# Mutating an antibody against the ribonuclease P protein

The binder covers an arginine-rich helix of the ribonuclease P protein component, along with neighbouring strands that carry hydrophobic side chains. It is an antibody Fv, with heavy and light chains each numbered sequentially. All structures and binding effects here come from computation, and none has been measured.

Target: MRAYDSLRGRREFALVLRRGRKADAGGLTVFAFQAPRAPRRCKVGFILTKKVGNAVERNRFRRRCKCIFDQADTGERGHWYVVHATPPAIGLRFAPLRAALLSAVERSSKRALKTVLPSGST

Starting design: VH: EVKLEESGGGLVQPGGSMKLSCAASGFTFSDYYMNWVRQSPEKGLEWVAEILNKKYGSAIYYAESVKERFTILRDDSKSSVYLQMNSLRAEDTGIYYCSRTDDDEESDKDLGMGVWGAGTTVTVSS VL: DIQMTQSPTSLSASVGETVTITCRTSENVFFLLTWYQQKQGKSPQVLVYNTDNLEDGVPSRFSGSGSGTQYSLKINSLQPEDFGTYYCQHDYNGENTFGGGTKLEIK

Backbone model:
Amino acid sequence: MRAYDSLRGRREFALVLRRGRKADAGGLTVFAFQAPRAPRRCKVGFILTKKVGNAVERNRFRRRCKCIFDQADTGERGHWYVVHATPPAIGLRFAPLRAALLSAVERSSKRALKTVLPSGST
Amino acid sequence: EVKLEESGGGLVQPGGSMKLSCAASGFTFSDYYMNWVRQSPEKGLEWVAEILNKKYGSAIYYAESVKERFTILRDDSKSSVYLQMNSLRAEDTGIYYCSRTDDDEESDKDLGMGVWGAGTTVTVSS
Amino acid sequence: DIQMTQSPTSLSASVGETVTITCRTSENVFFLLTWYQQKQGKSPQVLVYNTDNLEDGVPSRFSGSGSGTQYSLKINSLQPEDFGTYYCQHDYNGENTFGGGTKLEIK
């Protein structure tokens, strides 16, 4: 059983990008949005353009990140994530990729949790 | 038959206050994000504020130019959104529109501000 | 703050011509860019949302494109009803910003 679900459709991506909090590491950016519904498995989506790599490179990156998210403590329950990568992130080997992804997930999640009141953007 | 109707505009002196209202009909108001957008000849369209629905904590966002002077509020029981404007300045002069962010979860459709009212004019002048 | 520059500020064109209006942003707004048309004395109306999605009822001669920091609205074979003012807008990362507008006038 997977520890995460996939984001679905442009609407869910847009909500995370509009209202999420972001953190960078190793050429990737993670956006985290605390969804207001009951706690469920986290959701994850990926933004990988042809500019960052060919189809093989992009699919390998996606599979590796999904593997990392399938670990039980990677994503916070009730959070939606978008992972955006640039060329440096696509070229990372697995161990540096895992370290960067876990760092960005943790930091973006902490920033999302600090927003407990309805608030404007900064 | 989706409609937004603004009211409460008029003439006000610099430093004064004014409250705008927007009455909504023809849709389930509590499901939608609501905005205020203003327009002047000098600046064109300028987004002012957004308030999300209750599902997302009624989160509020303001343009930097109006932070700490304007307050957006919603009342789902009256299908209404409001803009309280304090410490008004000449540059706040314009037509103020109420708009709905079209974010329909069931249709998986995400349209920017798809529904607009006709606007109410605010003039800040001595 | 994400700055948004819309160009040109004004544009004169004849019926039947093709025109392109551009929006540039100071940082990536991804696909979160919307185009509006406003006719004299009317409120704005959505033409294209999320970069390239045509609003229902908008003629197919309108199209949007772009990514990252650069986005465009293209109007093929201009018609008399296309003259007016066009605005781009992004709503990325808690901000909400309109471009300065492009006034499209008949030549």
């Amino acid at each position: 059983m997977r520890a995460y679900d996939s984001l679905r459709g442009r609407r869910e991506f847009a909500l995370v990008l509009r209202r999420g909090r972001k953190a960078d590491a190793g050429g990737l950016t993670v956006f985290a949005f605390q969804a207001p519904r009951a706690p469920r498995r986290c959701k994850v989506g990926f933004i990988l353009t042809k500019k960052v790599g060919n189809a093989v490179e992009r699919n390998r990156f996606r599979r590796r990140c999904k593997c990392i998210f399938d670990q039980a403590d990677t994503g916070e329950r009730g959070h939606w994530y978008v992972v955006h990568a640039t060329p440096p992130a696509i070229g990372l080997r697995f161990a540096p990729l895992r370290a960067a992804l876990l760092s960005a997930v943790e930091r973006s999640s902490k920033r999302a949790l600090k927003t407990v009141l309805p608030s404007g953007s900064t | 038959e989706v409609k937004l109707e603004e009211s409460g505009g008029g003439l006000v002196q610099p430093g004064g206050s004014m409250k705008l209202s927007c009455a909504a009909s023809g849709f389930t108001f509590s499901d939608y994000y609501m905005n205020w957008v203003r327009q002047s000849p000098e600046k064109g369209l300028e987004w002012v504020a957004e308030i999300l629905n209750k599902k997302y904590g009624s989160a509020i966002y303001y343009a930097e130019s109006v932070k700490e002077r304007f307050t957006i509020l919603r009342d789902d029981s009256k299908s209404s959104v409001y803009l309280q404007m304090n410490s008004l300045r000449a540059e706040d002069t314009g037509i103020y529109y109420c708009s709905r962010t079209d974010d329909d979860e069931e249709s998986d459709k995400d349209l920017g501000m798809g529904v607009w009212g006709a606007g109410t004019t605010v003039t800040v002048s001595s | 703050d994400i700055q948004m520059t819309q160009s040109p500020t004004s544009l004169s064109a004849s019926v039947g011509e093709t025109v392109t209006i551009t929006c540039r942003t100071s940082e990536n707004v991804f696909f979160l860019l919307t185009w509006y048309q406003q006719k004299q004395g009317k409120s704005p109306q959505v033409l294209v949302y999320n970069t390239d999605n045509l609003e229902d009822g908008v003629p197919s001669r309108f199209s949007g494109s772009g990514s990252g920091t650069q986005y465009s609205l293209k109007i093929n074979s201009l018609q008399p009803e296309d003259f007016g003012t066009y605005y781009c807008q992004h709503d990325y990362n808690g901000e909400n910003t309109f471009g300065g507008g492009t006034k499209l006038e008949i030549k």

The starting design is the first lead, and each candidate is built from the current lead and compared with it.

## Light Gly94→Thr

Light Gly94, in CDR-L3, makes a backbone-to-backbone hydrogen bond with target Arg18. What happens with threonine there?

The candidate is predicted to bind far worse and has no reliable pose. A branched side chain may crowd this close approach or disfavour the loop's shape.

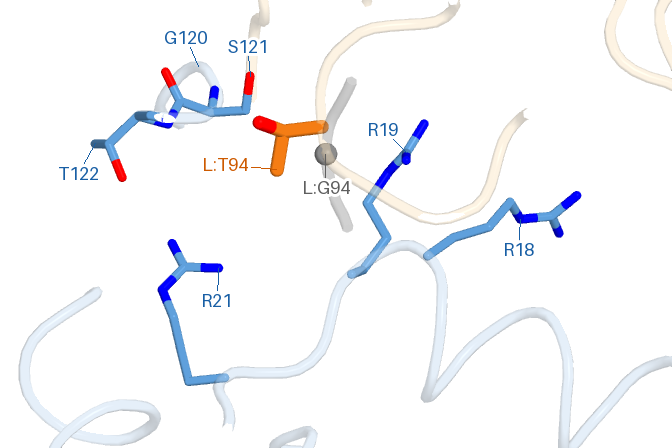
Light Gly94→Thr overlaid on the earlier pose near target Arg18, Arg19 and Arg21, with the old side chain gray, the new one orange and target residues blue. Here and below, any dashes link polar atoms that lie close in one sampled model; some don't hold up in repeat predictions, and the text doesn't count them.

## Heavy Glu50→Pro + Leu52→Glu + light Asp52→Gln + Tyr92→Ile

Heavy Glu50 forms a salt bridge with target Arg19, and heavy Leu52 rests against that arginine. Light Asp52 pairs with target Arg10, while light Tyr92 contacts target Leu17 and Phe31. How does replacing them all turn out?

The predicted loss is large, and the model cannot place the binder with confidence. Removing acidic partners and hydrophobic packing together could explain it, but no single mutation can be blamed.

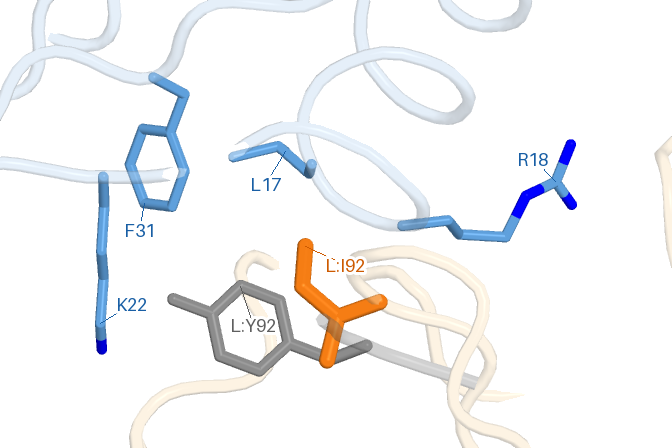
Light Tyr92→Ile overlaid on the earlier pose beside target Leu17, Arg18, Lys22 and Phe31.

## Heavy Asp104→Asn + Leu111→Val

In CDR-H3, heavy Asp104 only grazes target Arg11, and heavy Leu111 has no lasting target contact. What follows from neutralising one and shortening the other?

The candidate comes out ahead in the prediction and becomes the current lead. Neither position gains contacts, so the effect may be indirect, through loop shape. Heavy Leu52 now meets target Phe33, and heavy Tyr56 reaches target Arg11 and Trp80, while light Phe31 loses contact with target Arg10 and Ala14.

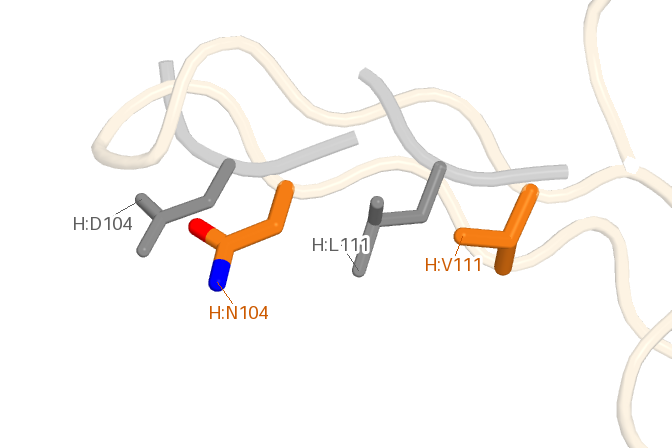
Heavy Asp104→Asn + Leu111→Val, with no target residue near enough to draw.

## Heavy Leu52→Trp

Heavy Leu52, in CDR-H2, lies against target Phe33. How does a large aromatic side chain fare?

It falls far behind in the prediction. Tryptophan touches target Arg19 and Phe33, but heavy Tyr56 loses target Trp80, and heavy Tyr61 loses its hydrogen bond to the target's Arg19 backbone. The bulk probably displaces its neighbours.

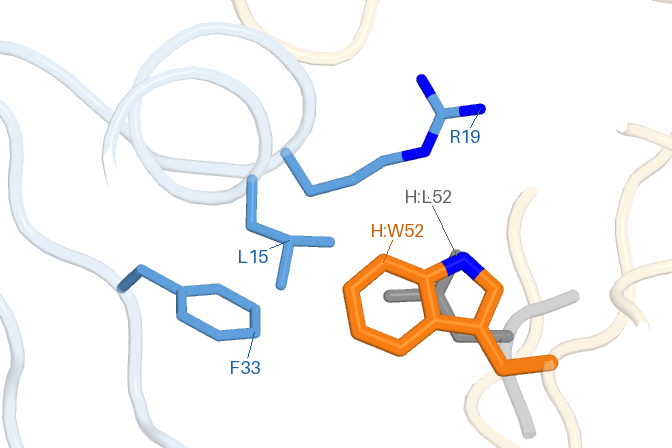
Heavy Leu52→Trp beside target Leu15, Arg19 and Phe33.

## Light Glu95→Gln

Light Glu95 hydrogen-bonds through its backbone to target Arg19. What does removing its charge do?

Predicted binding is about unchanged, and the current lead stays. Glutamine only brushes target Arg18 and Arg19, while light Asp91 trades a backbone hydrogen bond to target Arg19 for a salt bridge. The charge at light 95 seems dispensable.

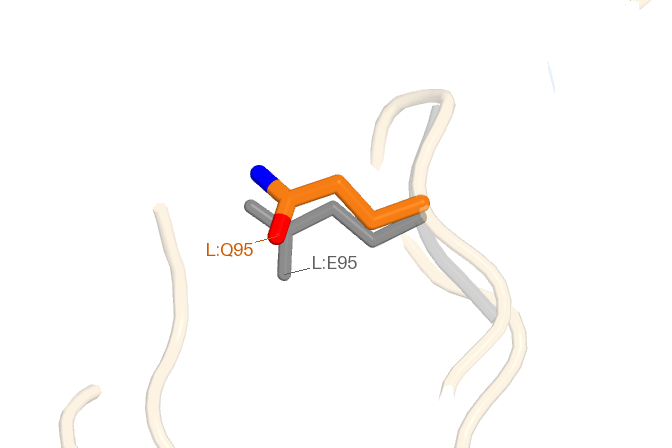
Light Glu95→Gln, with no target residue within drawing range.

## Heavy Tyr33→Lys

Heavy Tyr33, in CDR-H1, hydrogen-bonds to target Arg11 and leans on target Leu15. How does lysine compare?

The prediction is roughly level, so the mutation is not kept. Lysine gives up those contacts and puts a positive charge near target Arg11. A new hydrogen bond from light Asn96 to target Arg19 may compensate, though the contacts do not fully explain the tolerance.

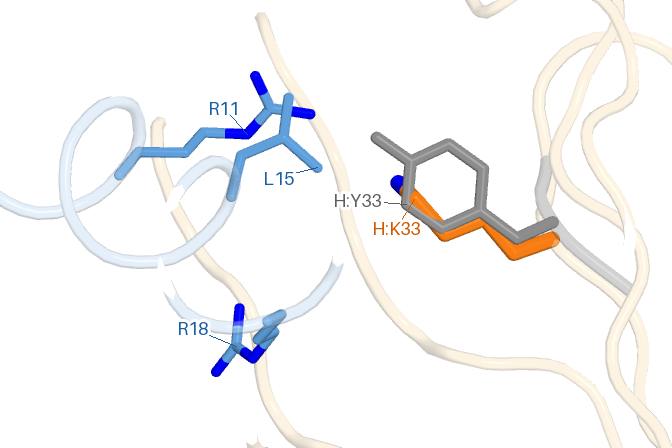
Heavy Tyr33→Lys near target Arg11, Leu15 and Arg18.

## Heavy Tyr33→Phe + light Asp91→Glu + Glu95→Gln + Asn96→Thr

Heavy Tyr33 contacts target Arg11 and Leu15. Light Asp91 forms a salt bridge with target Arg18 and, like light Glu95, a backbone hydrogen bond to target Arg19, which light Asn96 barely reaches. What is the combined effect?

This candidate is predicted to bind better and takes over as the current lead. Heavy Phe33 keeps the packing on target Leu15. Light Glu91 bridges both target Arg18 and Arg19, and light Thr96 hydrogen-bonds to the latter. The longer acid plausibly serves the arginine pair better, but the mutations share the credit; light Gln95 alone made little difference.

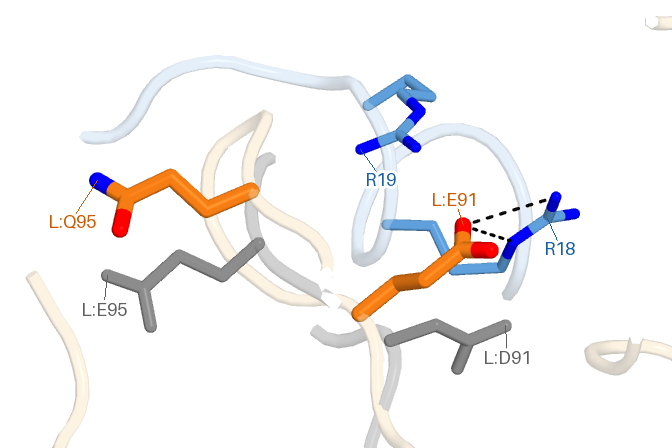
Light Asp91→Glu + Glu95→Gln beside target Arg18 and Arg19.

## Heavy Phe33→Met + Asp110→Glu + light Asn93→Leu + Gly94→Val

Heavy Phe33 sits on target Leu15, and heavy Asp110 contacts target Arg10, Ala14 and Arg18. Light Asn93 hydrogen-bonds to target Leu17, Arg21 and Lys22, and light Gly94 to target Arg18 and Arg19. Where do these replacements leave the design?

The result is a predicted loss. Heavy Glu110 gains a salt bridge to target Arg10, and light Leu93 and Val94 retain backbone bonding. However, the hydrogen bonds to target Arg21 and Lys22 disappear, heavy Met33 hardly reaches target Leu15, and light Glu91 loses its bridge to target Arg19. These losses probably outweigh the additions.

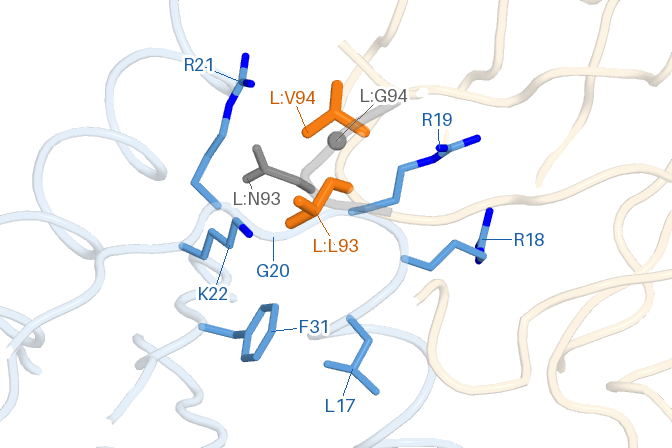
Light Asn93→Leu + Gly94→Val along target Leu17 through Lys22, with target Phe31 nearby.

## Heavy Phe33→Trp + Leu52→Phe

Heavy Phe33 contacts target Leu15, and heavy Leu52 contacts target Phe33. What comes of enlarging both?

The candidate is predicted to bind much worse, with no dependable pose. Crowding would fit the earlier result for tryptophan at heavy 52, although either mutation could be responsible.

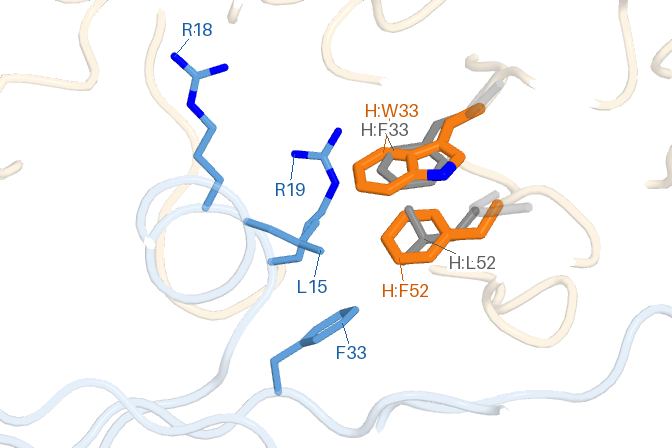
Heavy Phe33→Trp + Leu52→Phe near target Leu15, Arg18, Arg19 and Phe33.

## Light Tyr92→Asp + Asn93→Gly

Light Tyr92 lies against target Lys22 and Phe31, while light Asn93 hydrogen-bonds to target Leu17, Arg21 and Lys22. How do an acid and a glycine do here?

They come out far behind in the prediction, and the binder's placement becomes uncertain. Aspartate might suit a nearby lysine, but the pair removes an aromatic surface and a polar side chain, and may loosen the loop.

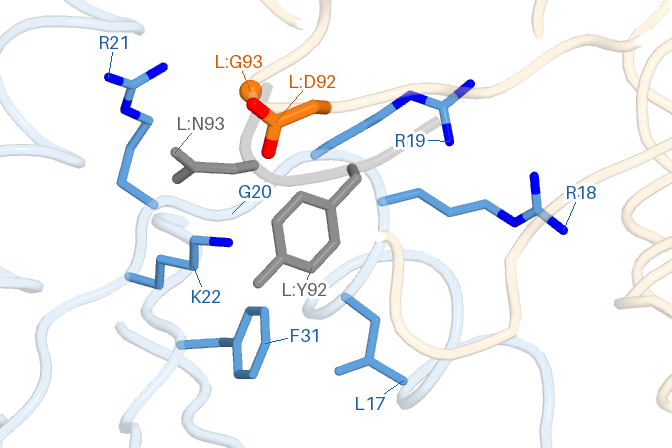
Light Tyr92→Asp + Asn93→Gly beside target Leu17, Arg21, Lys22 and Phe31.

## Light Tyr92→Trp

Light Tyr92 still contacts target Lys22 and Phe31 in the current lead. What if a different aromatic takes its place?

This mutation alone brings a large predicted loss, and no convincing pose emerges. Candidates with isoleucine or aspartate here also fared badly, suggesting that the site needs tyrosine's particular size and shape.

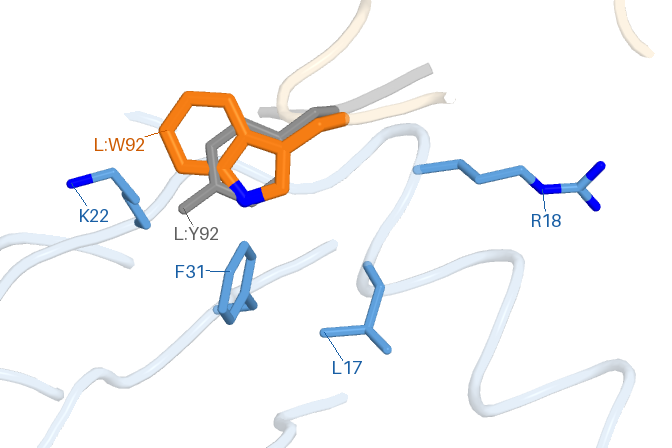
Light Tyr92→Trp near target Leu17, Arg18, Lys22 and Phe31.

## Heavy Glu50→Trp

Heavy Glu50 forms a salt bridge with target Arg19. Tryptophan can stack against arginine, so how does the exchange work out?

The candidate is predicted to bind far worse. The ring does settle against target Arg19, but the salt bridge is gone and heavy Tyr56 loses target Arg11 and Trp80. Lost charge pairing and added bulk probably both matter.

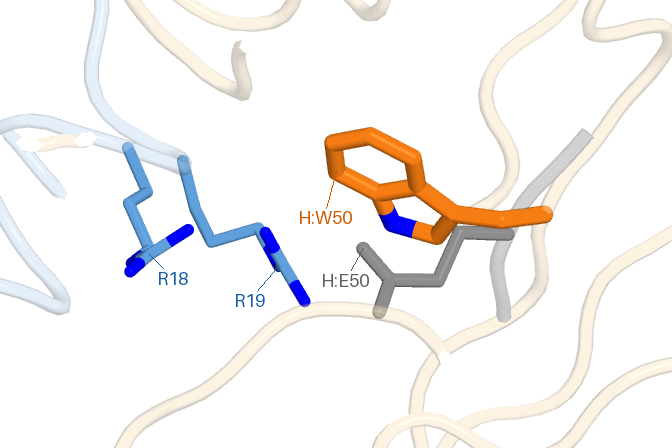
Heavy Glu50→Trp beside target Arg18 and Arg19.

## Heavy Asp110→Pro + Val111→Leu + light Glu91→Ser + Thr96→Ile

Heavy Asp110 touches target Arg10, Ala14 and Arg18, and heavy Val111 rests on target Arg18. Light Glu91 pairs with target Arg18 and Arg19, and light Thr96 hydrogen-bonds to the latter. What does this less polar set do?

It about ties in the prediction, leaving the current lead in place. Light Ser91 and Ile96 give up the salt bridges and hydrogen bond. Meanwhile heavy Leu111 adds contact with target Leu15, and heavy Asp108 bonds to the target's backbone at Arg10 and Arg11. Gains and losses may cancel.

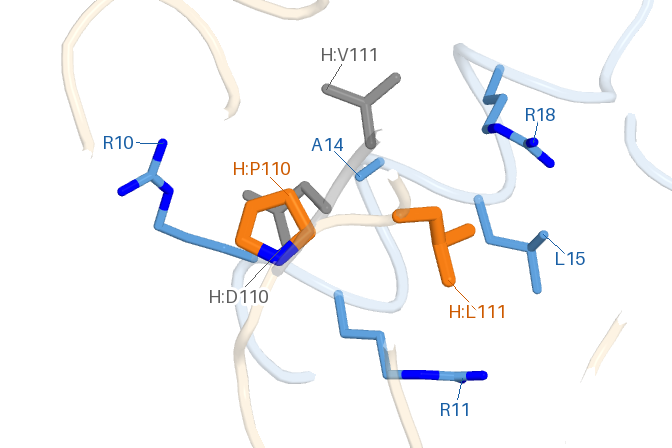
Heavy Asp110→Pro + Val111→Leu near target Arg10, Arg11, Ala14, Leu15 and Arg18.

## Heavy Asp110→Pro

Heavy Asp110 lies against target Arg10 and Ala14 and hydrogen-bonds through its backbone to target Arg18. What does proline do by itself?

It yields a predicted gain and is carried into the current lead. Proline has no persistent target contact, but heavy Asp108 bonds to the target's Arg11 backbone, and light Phe31 regains target Arg10 and Ala14. Proline may hold CDR-H3 in a favourable shape. The previous candidate's other mutations, taken together, apparently offset this benefit.

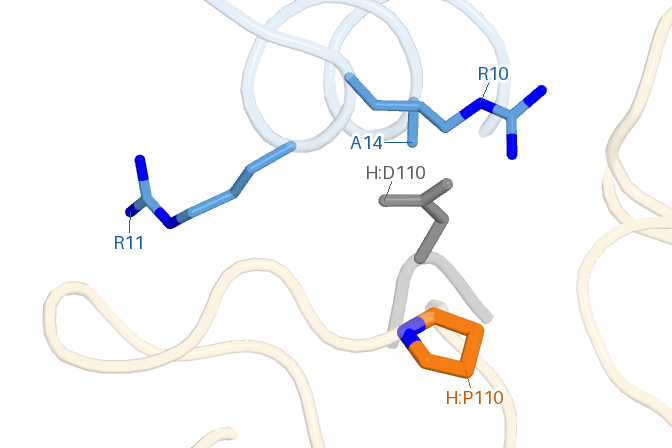
Heavy Asp110→Pro near target Arg10, Arg11 and Ala14.

## Light Phe30→Trp + Leu32→Tyr

In CDR-L1, light Phe30 nestles among target Leu17, Phe31, Ile47 and His84, while light Leu32 contacts target Ala14, Leu17 and Arg18. How do larger side chains fare?

The candidate comes out behind in the prediction. Light Trp30 loses target Phe31 and Ile47, light Tyr32 loses target Arg18, and light Phe31 slips off target Arg10 and Ala14. The pair seems too bulky to sit closely.

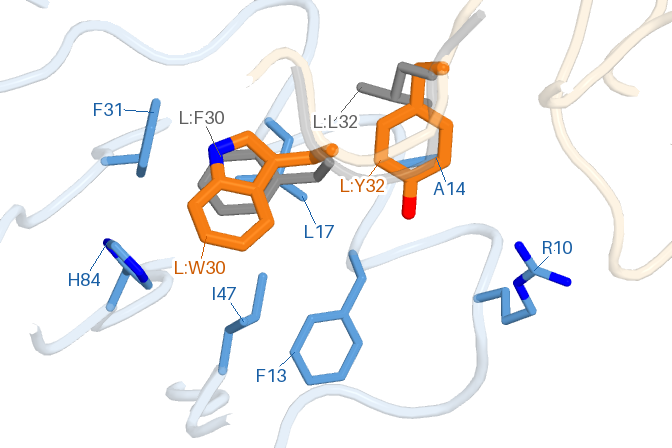
Light Phe30→Trp + Leu32→Tyr beside target Ala14, Leu17, Phe31, Ile47 and His84.

## What this target wants

The best design carries heavy Tyr33→Phe + Asp104→Asn + Asp110→Pro + Leu111→Val and light Asp91→Glu + Glu95→Gln + Asn96→Thr. It is predicted to bind far better than the starting design, with a confidently modelled interface.

Final design: VH: EVKLEESGGGLVQPGGSMKLSCAASGFTFSDYFMNWVRQSPEKGLEWVAEILNKKYGSAIYYAESVKERFTILRDDSKSSVYLQMNSLRAEDTGIYYCSRTDDNEESDKPVGMGVWGAGTTVTVSS VL: DIQMTQSPTSLSASVGETVTITCRTSENVFFLLTWYQQKQGKSPQVLVYNTDNLEDGVPSRFSGSGSGTQYSLKINSLQPEDFGTYYCQHEYNGQTTFGGGTKLEIK

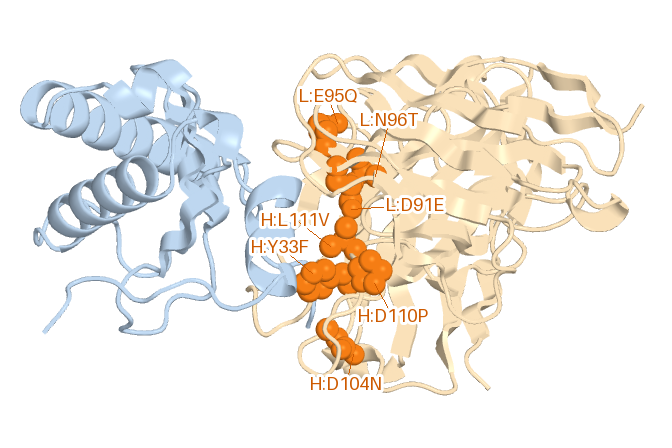
The whole final complex, with the target pale blue, the binder pale orange and side chains that differ from the start as orange spheres.

The predictions favor well-placed acids against the target's arginines: heavy Glu50 and light Glu91 at target Arg18 and Arg19, supported by light Thr96, and heavy Asp103 at target Arg11. Negative charge is not needed everywhere, since neutral residues serve at heavy 104 and 110 and light 95.

They also favor closely fitted hydrophobic side chains. Light Phe30, Phe31 and Leu32 surround target Leu17, and light Tyr92 meets target Lys22 and Phe31. Heavy Phe33, Leu52 and Tyr56 cover target Leu15, Phe33 and Trp80. Polar light Asn93 and tiny light Gly94 suit the hydrogen bonding along target Leu17 through Lys22, while heavy Pro110 appears to help through loop shape.

The changes to avoid, by these predictions, are extra bulk at heavy 50 and 52 or across light 30 and 32, replacement of light Tyr92, and a branched side chain at light 94.